Engineer: The target is acyl carrier protein from Bacillota, which carries growing chains during fatty acid synthesis.

Its sequence is: MVFEKVAKILAEHKEIEVSEIHPESTLEELGLDSLDTVDLIMQFEDEFNVSLEMDEKIKTVGDIVKLIEDNME

The starting design, a 94-residue minibinder, is: SLSPAARRLQRDLRATADEVVAELERDSHEPGFDYVSWWRIWKSGMRKFYALLREAIAEHPEERAELQRVLRREGEALDARAEAILDEWRRRNA

Structure prediction before any mutation:
């Protein structure tokens, strides 16, 4: 559920197919620069009603999903 | 060639960016500074950017596309300045 919503938001933001997005996909591979990333993080905060703090170790879509899941509780 | 509304937004974004950079420069020399604190300050600045954009669009909805382009350009400039500070901090703490 979280992955599916994250992938949909990413796909809409970059105008790419959801099928191109996998948990192992890196933000860099998806062509997301720092401005894209902060914009998306703020969209995720709104979607999931959470506050998110990026860590330098966060590199993949799966890392973002885990970050969101960890903050939903 | 910017409209008066777009020029006002640009001025406000640049003022905000200067405040963010000053905070980053100052905090990057304090104990405990790290990537998370860098990110938090930068995100706070971008949140202010988008708040200013929303206000500008609300006042001049017909200029939405131009106002969005101003935000994108100024955001890219702020990102470059913020990343330069992070890179400098990494070199000092390598």
């Amino acid at each position: 559920m979280v992955f599916e919503k994250v992938a949909k938001i990413l796909a809409e933001h970059k105008e790419i197919e959801v099928s191109e997005i996998h948990p192992e996909s890196t933000l860099e591979e998806l062509g997301l620069d720092s401005l894209d990333t902060v914009d998306l993080i703020m969209q995720f905060e709104d979607e999931f009603n959470v506050s998110l703090e990026m860590d330098e170790k966060i590199k993949t879509v799966g890392d973002i999903v885990k970050l969101i899941e960890d903050n939903m509780e | 060639s910017l409209s008066p509304a777009a020029r006002r937004l640009q001025r406000d974004l640049r003022a905000t960016a200067d405040e963010v950079v000053a905070e980053l420069e100052r905090d990057s020399h304090e104990p405990g500074f790290d990537y998370v604190s860098w990110w938090r300050i930068w995100k706070s600045g971008m949140r202010k950017f988008y708040a200013l954009l929303r206000e500008a669009i609300a006042e001049h909805p017909e200029e939405r596309a131009e106002l969005q382009r101003v935000l994108r350009r100024e955001g890219e400039a702020l990102d470059a300045r913020a990343e330069a500070i992070l890179d400098e901090w990494r070199r000092r703490n390598a």

What is the site like?

Analyst: Helical residues of the target supply the hydrophobic Leu35, Val38, Ile41 and Met42, along with Ser34 and the acidic Asp36, Asp39, Glu45 and Asp46. Its loops add Asp33 and the stretch from Leu52 to Glu56. All the structures and outcomes we discuss are computed, not measured.

Engineer: The first trial is R90K, in the binder's third helix. Is it predicted to harm or help the complex?

Analyst: Neither; it is roughly neutral. Arginine and lysine both form a salt bridge with the target's Glu56, which suggests that either positive side chain serves. The starting sequence remains the working design.

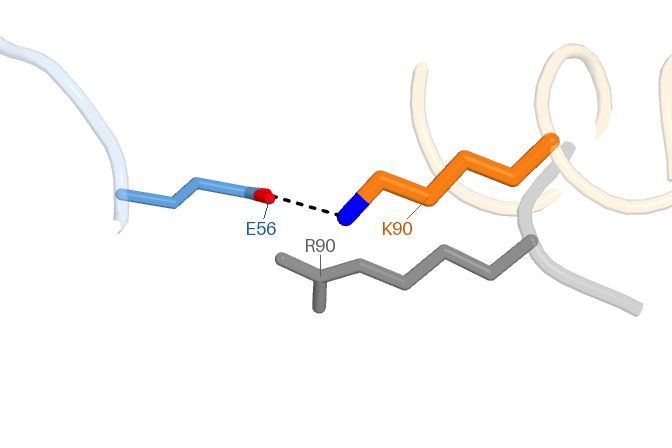
R90K beside target Glu56, with the old side chain in gray, the new one in orange and the target in blue. The close-ups each come from a single predicted structure, whose polar contacts are dashed; the description keeps to bonds found in a majority of the models.

Engineer: Does W39F, in the second helix, enhance predicted binding?

Analyst: Yes, it does, and it joins the working design. The smaller ring still rests against target Val38 and Met54, though it leaves Ile41. Binder Met46 now reaches target Met42, while binder Arg47 gains a hydrogen bond to that residue's backbone and a salt bridge with target Asp46. Less bulk may let the helix settle better.

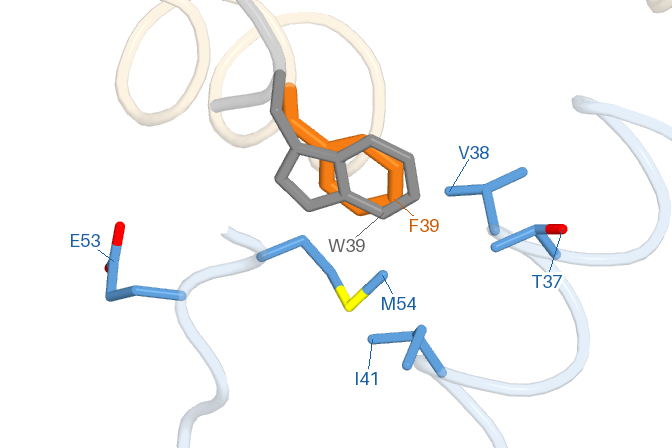
W39F with target Thr37, Val38, Ile41, Glu53 and Met54.

Engineer: What's R90Y likely to do to binding?

Analyst: It is predicted to diminish it, so Arg90 stays. Tyrosine replaces the salt bridge to target Glu56 with a hydrogen bond, and a new hydrogen bond from binder Tyr50 to target Asp39 does not compensate. Since lysine is tolerated, the charge probably matters.

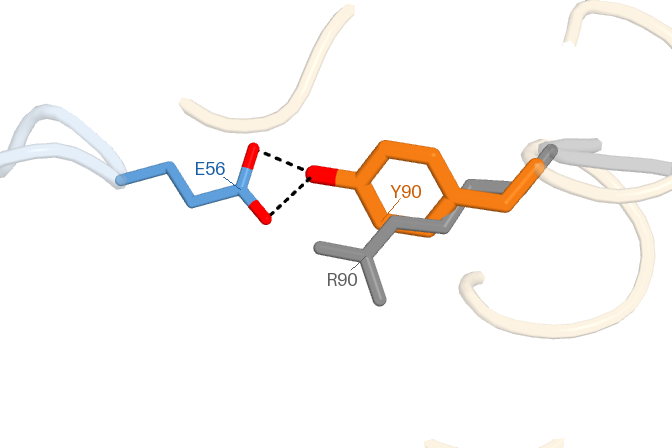
R90Y beside target Glu56.

Engineer: Is modelled binding diminished in the M46A variant?

Analyst: Yes, greatly, and Met46 is kept. From the second helix, methionine spreads across the target's Leu35, Val38 and Met42, whereas alanine reaches only Val38. Binder Arg47 also loses its backbone hydrogen bond. A methyl group seems too small to cover this hydrophobic patch.

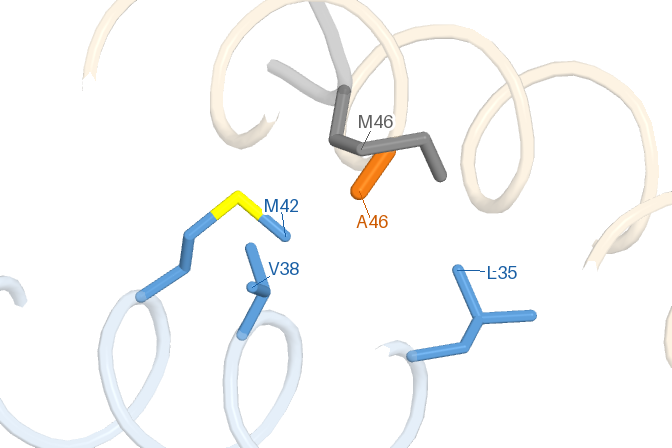
M46A with target Leu35, Val38 and Met42.

Engineer: Is D79L, in the third helix, expected to be harmful or helpful?

Analyst: Helpful, and it is carried forward. Aspartate only grazes target Ser34 and Leu35, while leucine sits against both. Removing a negative charge near an acidic target and adding nonpolar contact plausibly outweighs the lost salt bridges from binder Arg40 and Arg72 to target Glu53 and Asp36, respectively.

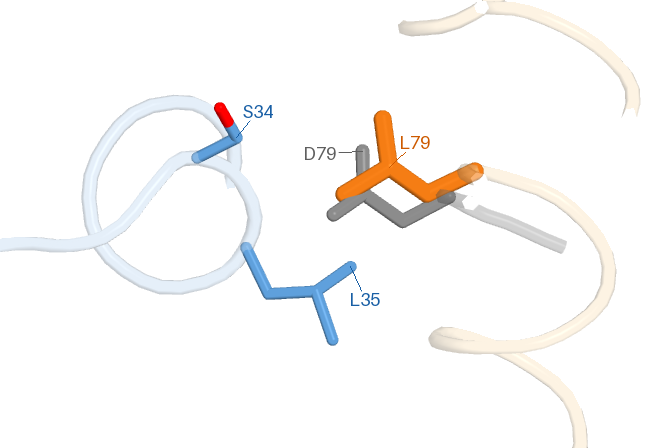
D79L with target Ser34 and Leu35.

Engineer: Does the variant combining F39W, R47M, R72E and E83H enhance computed binding?

Analyst: No, it reduces it sharply and is discarded. The binder cannot be placed reliably, so its new contacts are unknown. The changes remove Arg47's pairing with target Glu45 and Asp46, and put an acid where Arg72 pairs with target Asp33. Both look costly, but this trial isolates neither.

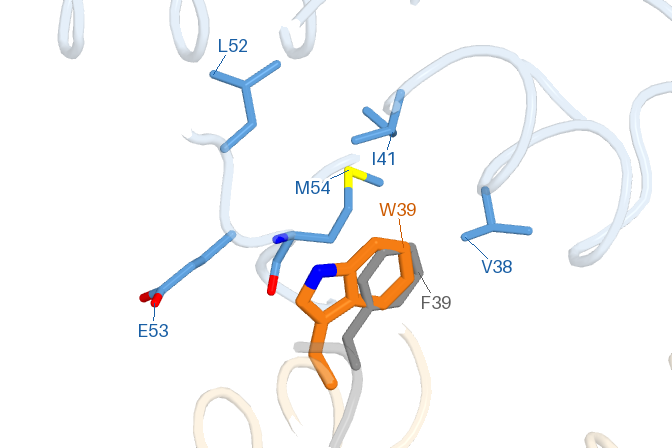
F39W with target Val38, Ile41, Leu52, Glu53 and Met54.

Engineer: What's E83Y likely to do?

Analyst: It is expected to diminish binding, so Glu83 stays. On the third helix, glutamate just brushes target Ser34, and tyrosine makes a hydrogen bond to it. However, binder Leu79 comes away from target Leu35. The large ring may gain its bond at the expense of neighboring packing.

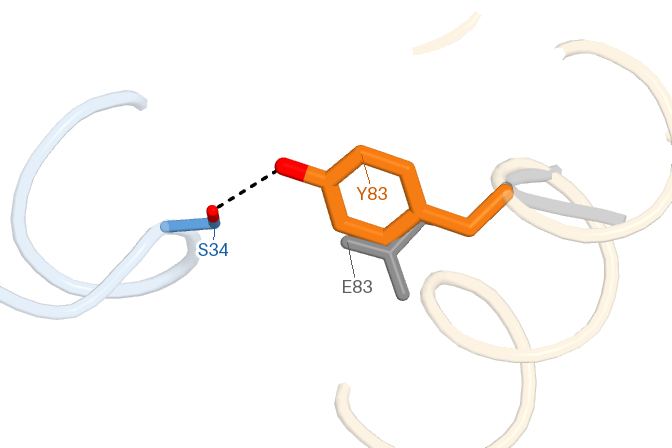
E83Y beside target Ser34.

Engineer: Is predicted binding diminished with V36L?

Analyst: Yes, diminished, and valine is retained. In the second helix it lies against target Glu53, whereas leucine only skims Glu53, Met54 and Asp55. Binder Phe39 loses target Val38, and binder Met46 loses target Met42, so the longer side chain may nudge the helix out of position.

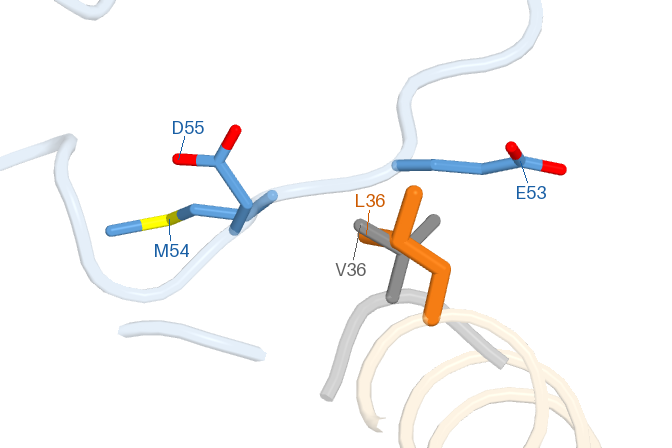
V36L with target Glu53, Met54 and Asp55.

Engineer: Does D27A come out as harmful or helpful in the predictions?

Analyst: Neither, and the working design is unchanged. This first-helix position makes no lasting contact with the target as aspartate or alanine. A salt bridge appears between binder Arg40 and target Glu53, with no evident benefit.

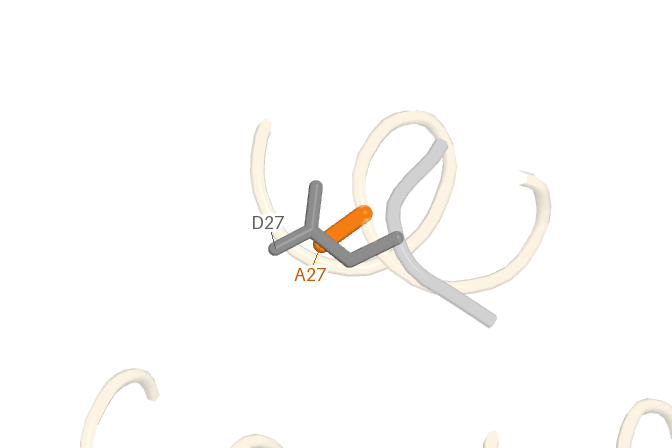
D27A, with no target residue near enough to be drawn.

Engineer: Does K43T enhance modelled binding?

Analyst: No, it reduces it severely, and Lys43 stays. From the second helix, lysine runs along target Val38, Met42 and Glu45, forms a salt bridge with Glu45 and hydrogen bonds to the backbone of Leu52. The variant has no dependable bound arrangement. Short, uncharged threonine presumably cannot link the target's helix and loop in that way.

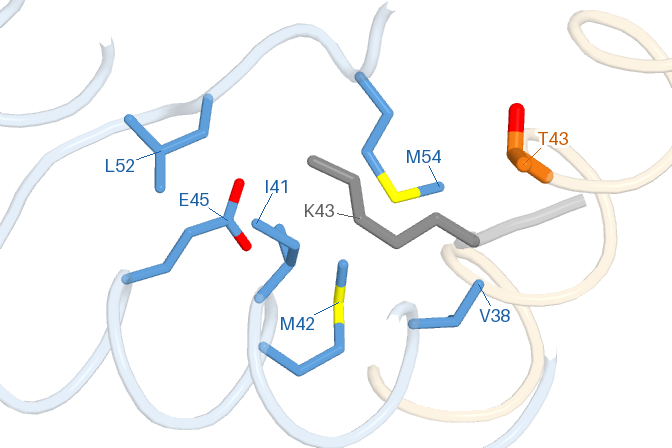
K43T with target Val38, Ile41, Met42, Glu45, Leu52 and Met54.

Engineer: What's L79W likely to do to binding?

Analyst: Likely nothing, by the prediction, so Leu79 remains. Tryptophan lies against target Ser34 and hydrogen bonds to it but gives up Leu35, which binder Arg72 now touches. The position seems to accept quite different uncharged, largely hydrophobic side chains.

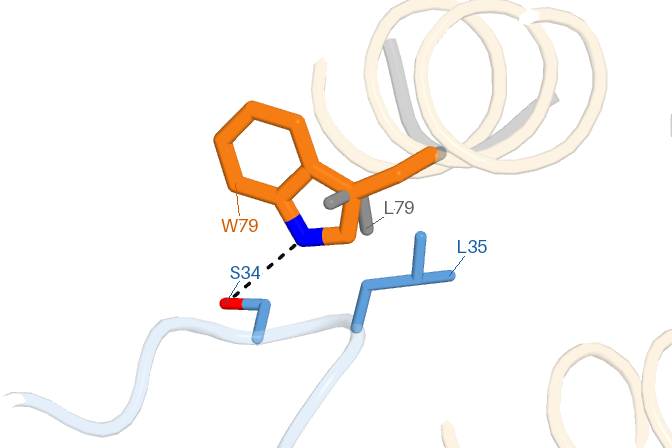
L79W with target Ser34 and Leu35.

Engineer: Is computed binding diminished when V36L, R47M, E76I and E83N come together?

Analyst: Yes, greatly, and none is kept. No trustworthy placement emerges. V36L is already unfavorable alone, and methionine cannot reproduce Arg47's salt bridges to target Glu45 and Asp46. The other changes alter residues near target Leu35 and Ser34, and each one's share of the loss is unknown.

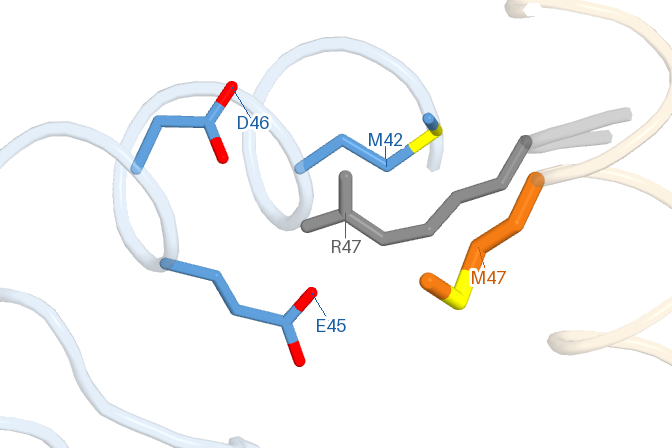
R47M with target Met42, Glu45 and Asp46.

Engineer: Is M46V predicted to harm or help?

Analyst: To harm, by a wide margin, so Met46 stays. Valine touches target Leu35 and Val38 but misses Met42, which methionine reaches. Binder Lys43 loses some packing, and binder Arg47 loses its salt bridge to target Asp46. Together with alanine, this suggests the position needs length as well as hydrophobicity.

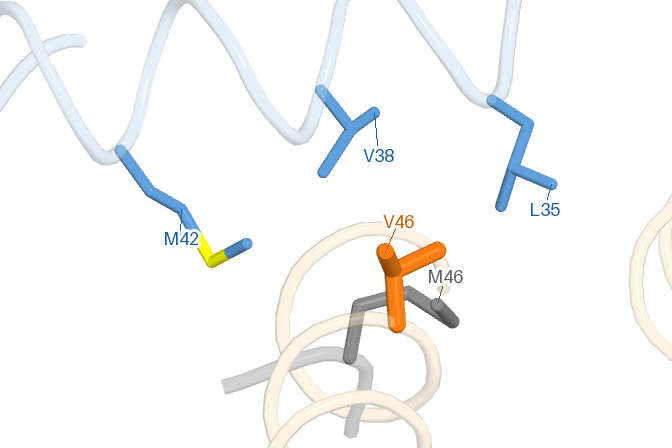
M46V with target Leu35, Val38 and Met42.

Engineer: Does combining Y35I, F39I, R47N and R72P enhance predicted binding?

Analyst: No, it reduces it drastically, and the set is dropped. Where the binder would sit is uncertain. It loses the aromatic rings against target Met54 and the arginines paired with target Asp33, Glu45 and Asp46, and proline may distort its third helix. Any of these could contribute.

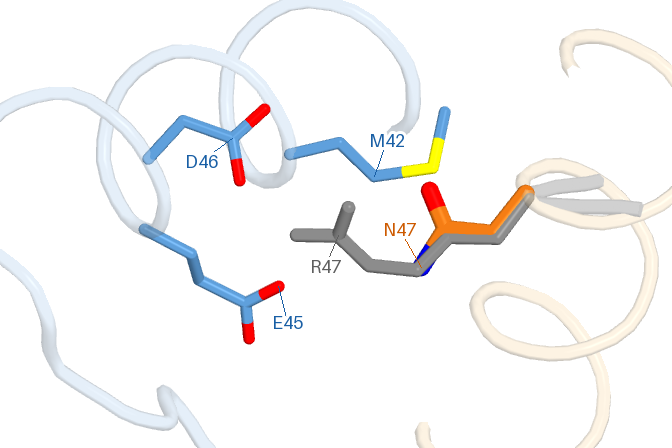
R47N, with the variant overlaid on the earlier design's pose, near target Met42, Glu45 and Asp46.

Engineer: What's Y35R likely to do?

Analyst: Likely diminish modelled binding, so Tyr35 is kept. This second-helix tyrosine lies along target Met54, Asp55 and Glu56. Arginine adds a salt bridge with Glu56 but leaves Met54, and binder Phe39 and Leu79 lose hydrophobic contacts too. Even on an acidic loop, added charge apparently cannot replace the ring's fit.

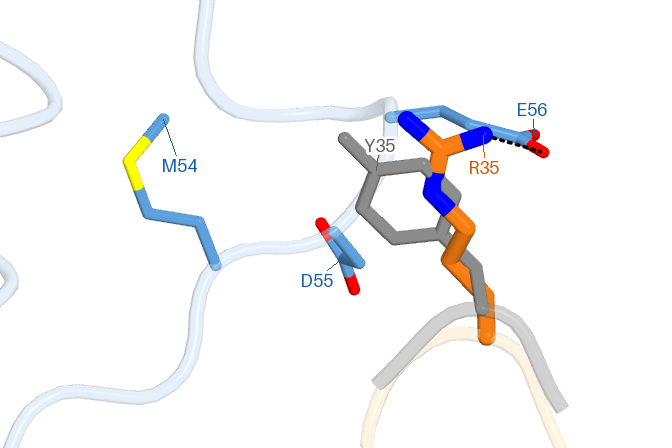
Y35R with target Met54, Asp55 and Glu56.

Engineer: Is binding expected to be diminished in the R47F variant?

Analyst: Yes, severely, and Arg47 stays. Arginine leans on target Met42, hydrogen bonds to its backbone and pairs with Glu45 and Asp46. With phenylalanine, no convincing complex is found. A ring could offer packing but neither the charge nor the hydrogen bond, so those polar interactions are probably central.

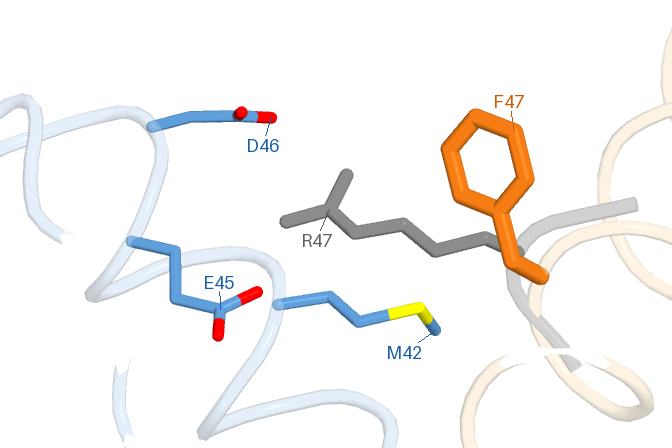
R47F with target Met42, Glu45 and Asp46.

Engineer: Are W42V, E59A, L71Y and E76T together predicted to be harmful or helpful?

Analyst: Helpful, and all enter the working design. Binder Leu71 has no lasting target contact, but tyrosine there meets target Asp39 and hydrogen bonds to it. Binder Trp42 lies on target Ser34 and Val38, while valine only grazes Val38, and E76T loosens contact with target Leu35. Binder position 59 stays off the interface.

Elsewhere, binder Phe39 gains target Ile41 and binder Glu83 hydrogen bonds to target Ser34, though binder Lys43 and Tyr50 lose some packing. The new tyrosine and the reduced bulk may both help, but no change can be credited alone.

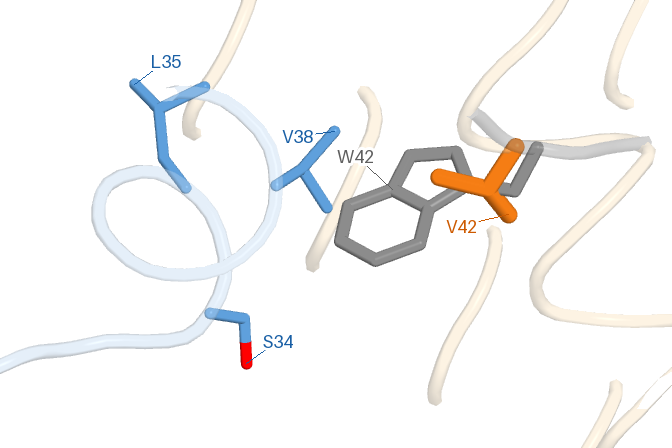
W42V with target Ser34, Leu35 and Val38.

Engineer: Does the variant with Y35N, V36Y, F39I and R72G enhance computed binding?

Analyst: No, it reduces it greatly and is set aside. Its position on the target is unresolved. The second-helix changes reshape the surface that meets target Glu53 through Glu56, while glycine removes the arginine contacting target Leu35 and Asp36 and may loosen the third helix. These effects cannot be separated.

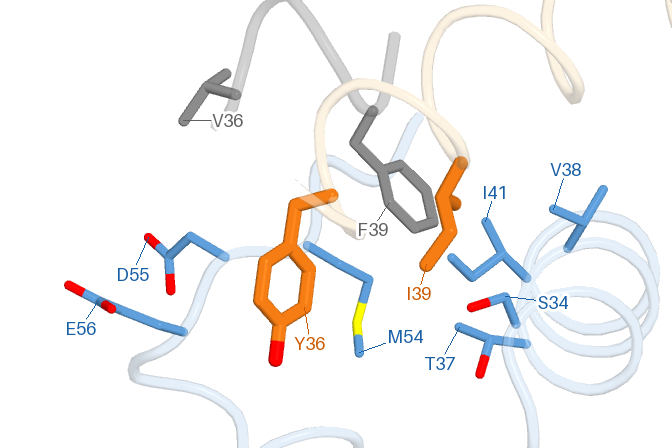
F39I and V36Y with target residues including Val38, Ile41, Met54, Asp55 and Glu56.

Engineer: What are Y35E, V36T, F39L and G75A together likely to do?

Analyst: They are predicted to diminish binding sharply, so the working design stands. No reliable complex is available to explain why. Glutamate in place of binder Tyr35 could repel target Asp55 and Glu56, F39L removes a ring from the hydrophobic patch, and G75A might crowd target Leu35, but these are only possibilities.

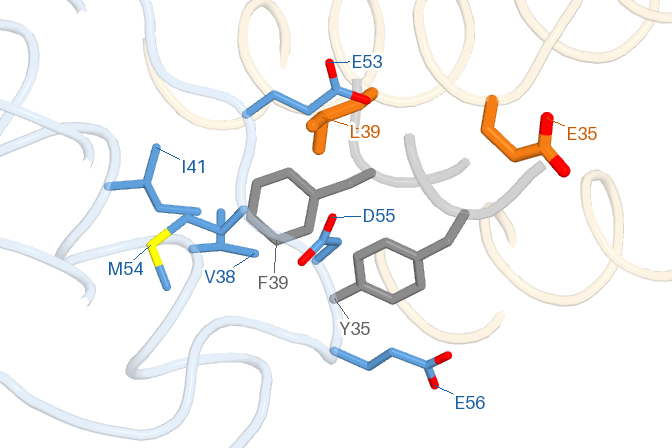
F39L and Y35E with target Val38, Ile41, Glu53, Met54, Asp55 and Glu56.

Engineer: Which design is best overall?

Analyst: The one carrying W39F, D79L, W42V, E59A, L71Y and E76T. It is predicted to bind far better than the start, and its interface is modelled with confidence.

Its sequence is: SLSPAARRLQRDLRATADEVVAELERDSHEPGFDYVSWFRIVKSGMRKFYALLREAIAAHPEERAELQRVYRREGTALLARAEAILDEWRRRNA

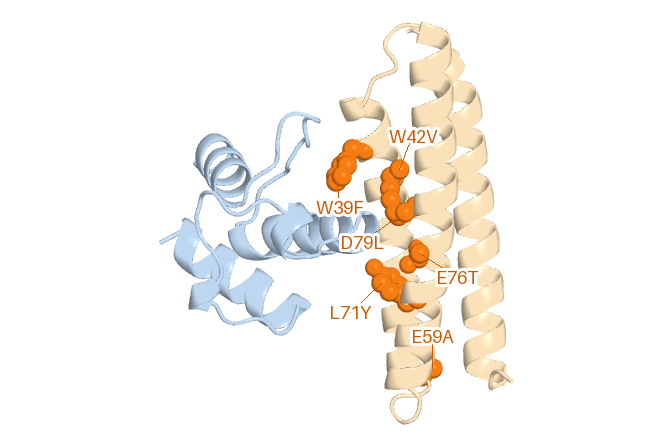
The final complex, with the target in pale blue, the binder in pale orange and side chains that differ from the start as orange spheres.

Engineer: So what does this target want from a binder?

Analyst: The predictions favor a fitted hydrophobic center bordered by positive charges. On the binder's second helix, Phe39 covers target Val38, Ile41 and Met54, and the long Met46 spans target Leu35, Val38 and Met42. Binder Tyr35 and the compact Val36 fit the target's loop. Binder Lys43 and Arg47 supply the reach and charge to engage the target's acids and backbone around Glu45.

On the third helix, they favor leucine or tryptophan over aspartate at 79, and arginine or lysine at 90, facing target Glu56. Binder Tyr71, Arg72 and Glu83 add polar links to target Asp39, Asp36 and Ser34, respectively, although positions 71 and 72 are never changed alone.

They argue against shortening the binder's Met46, removing the charge at 43, 47 or 90, enlarging 36, 39 or 83, or trading away the ring at 35. A new hydrogen bond or salt bridge is not enough to improve predicted binding when it comes at the cost of the central packing.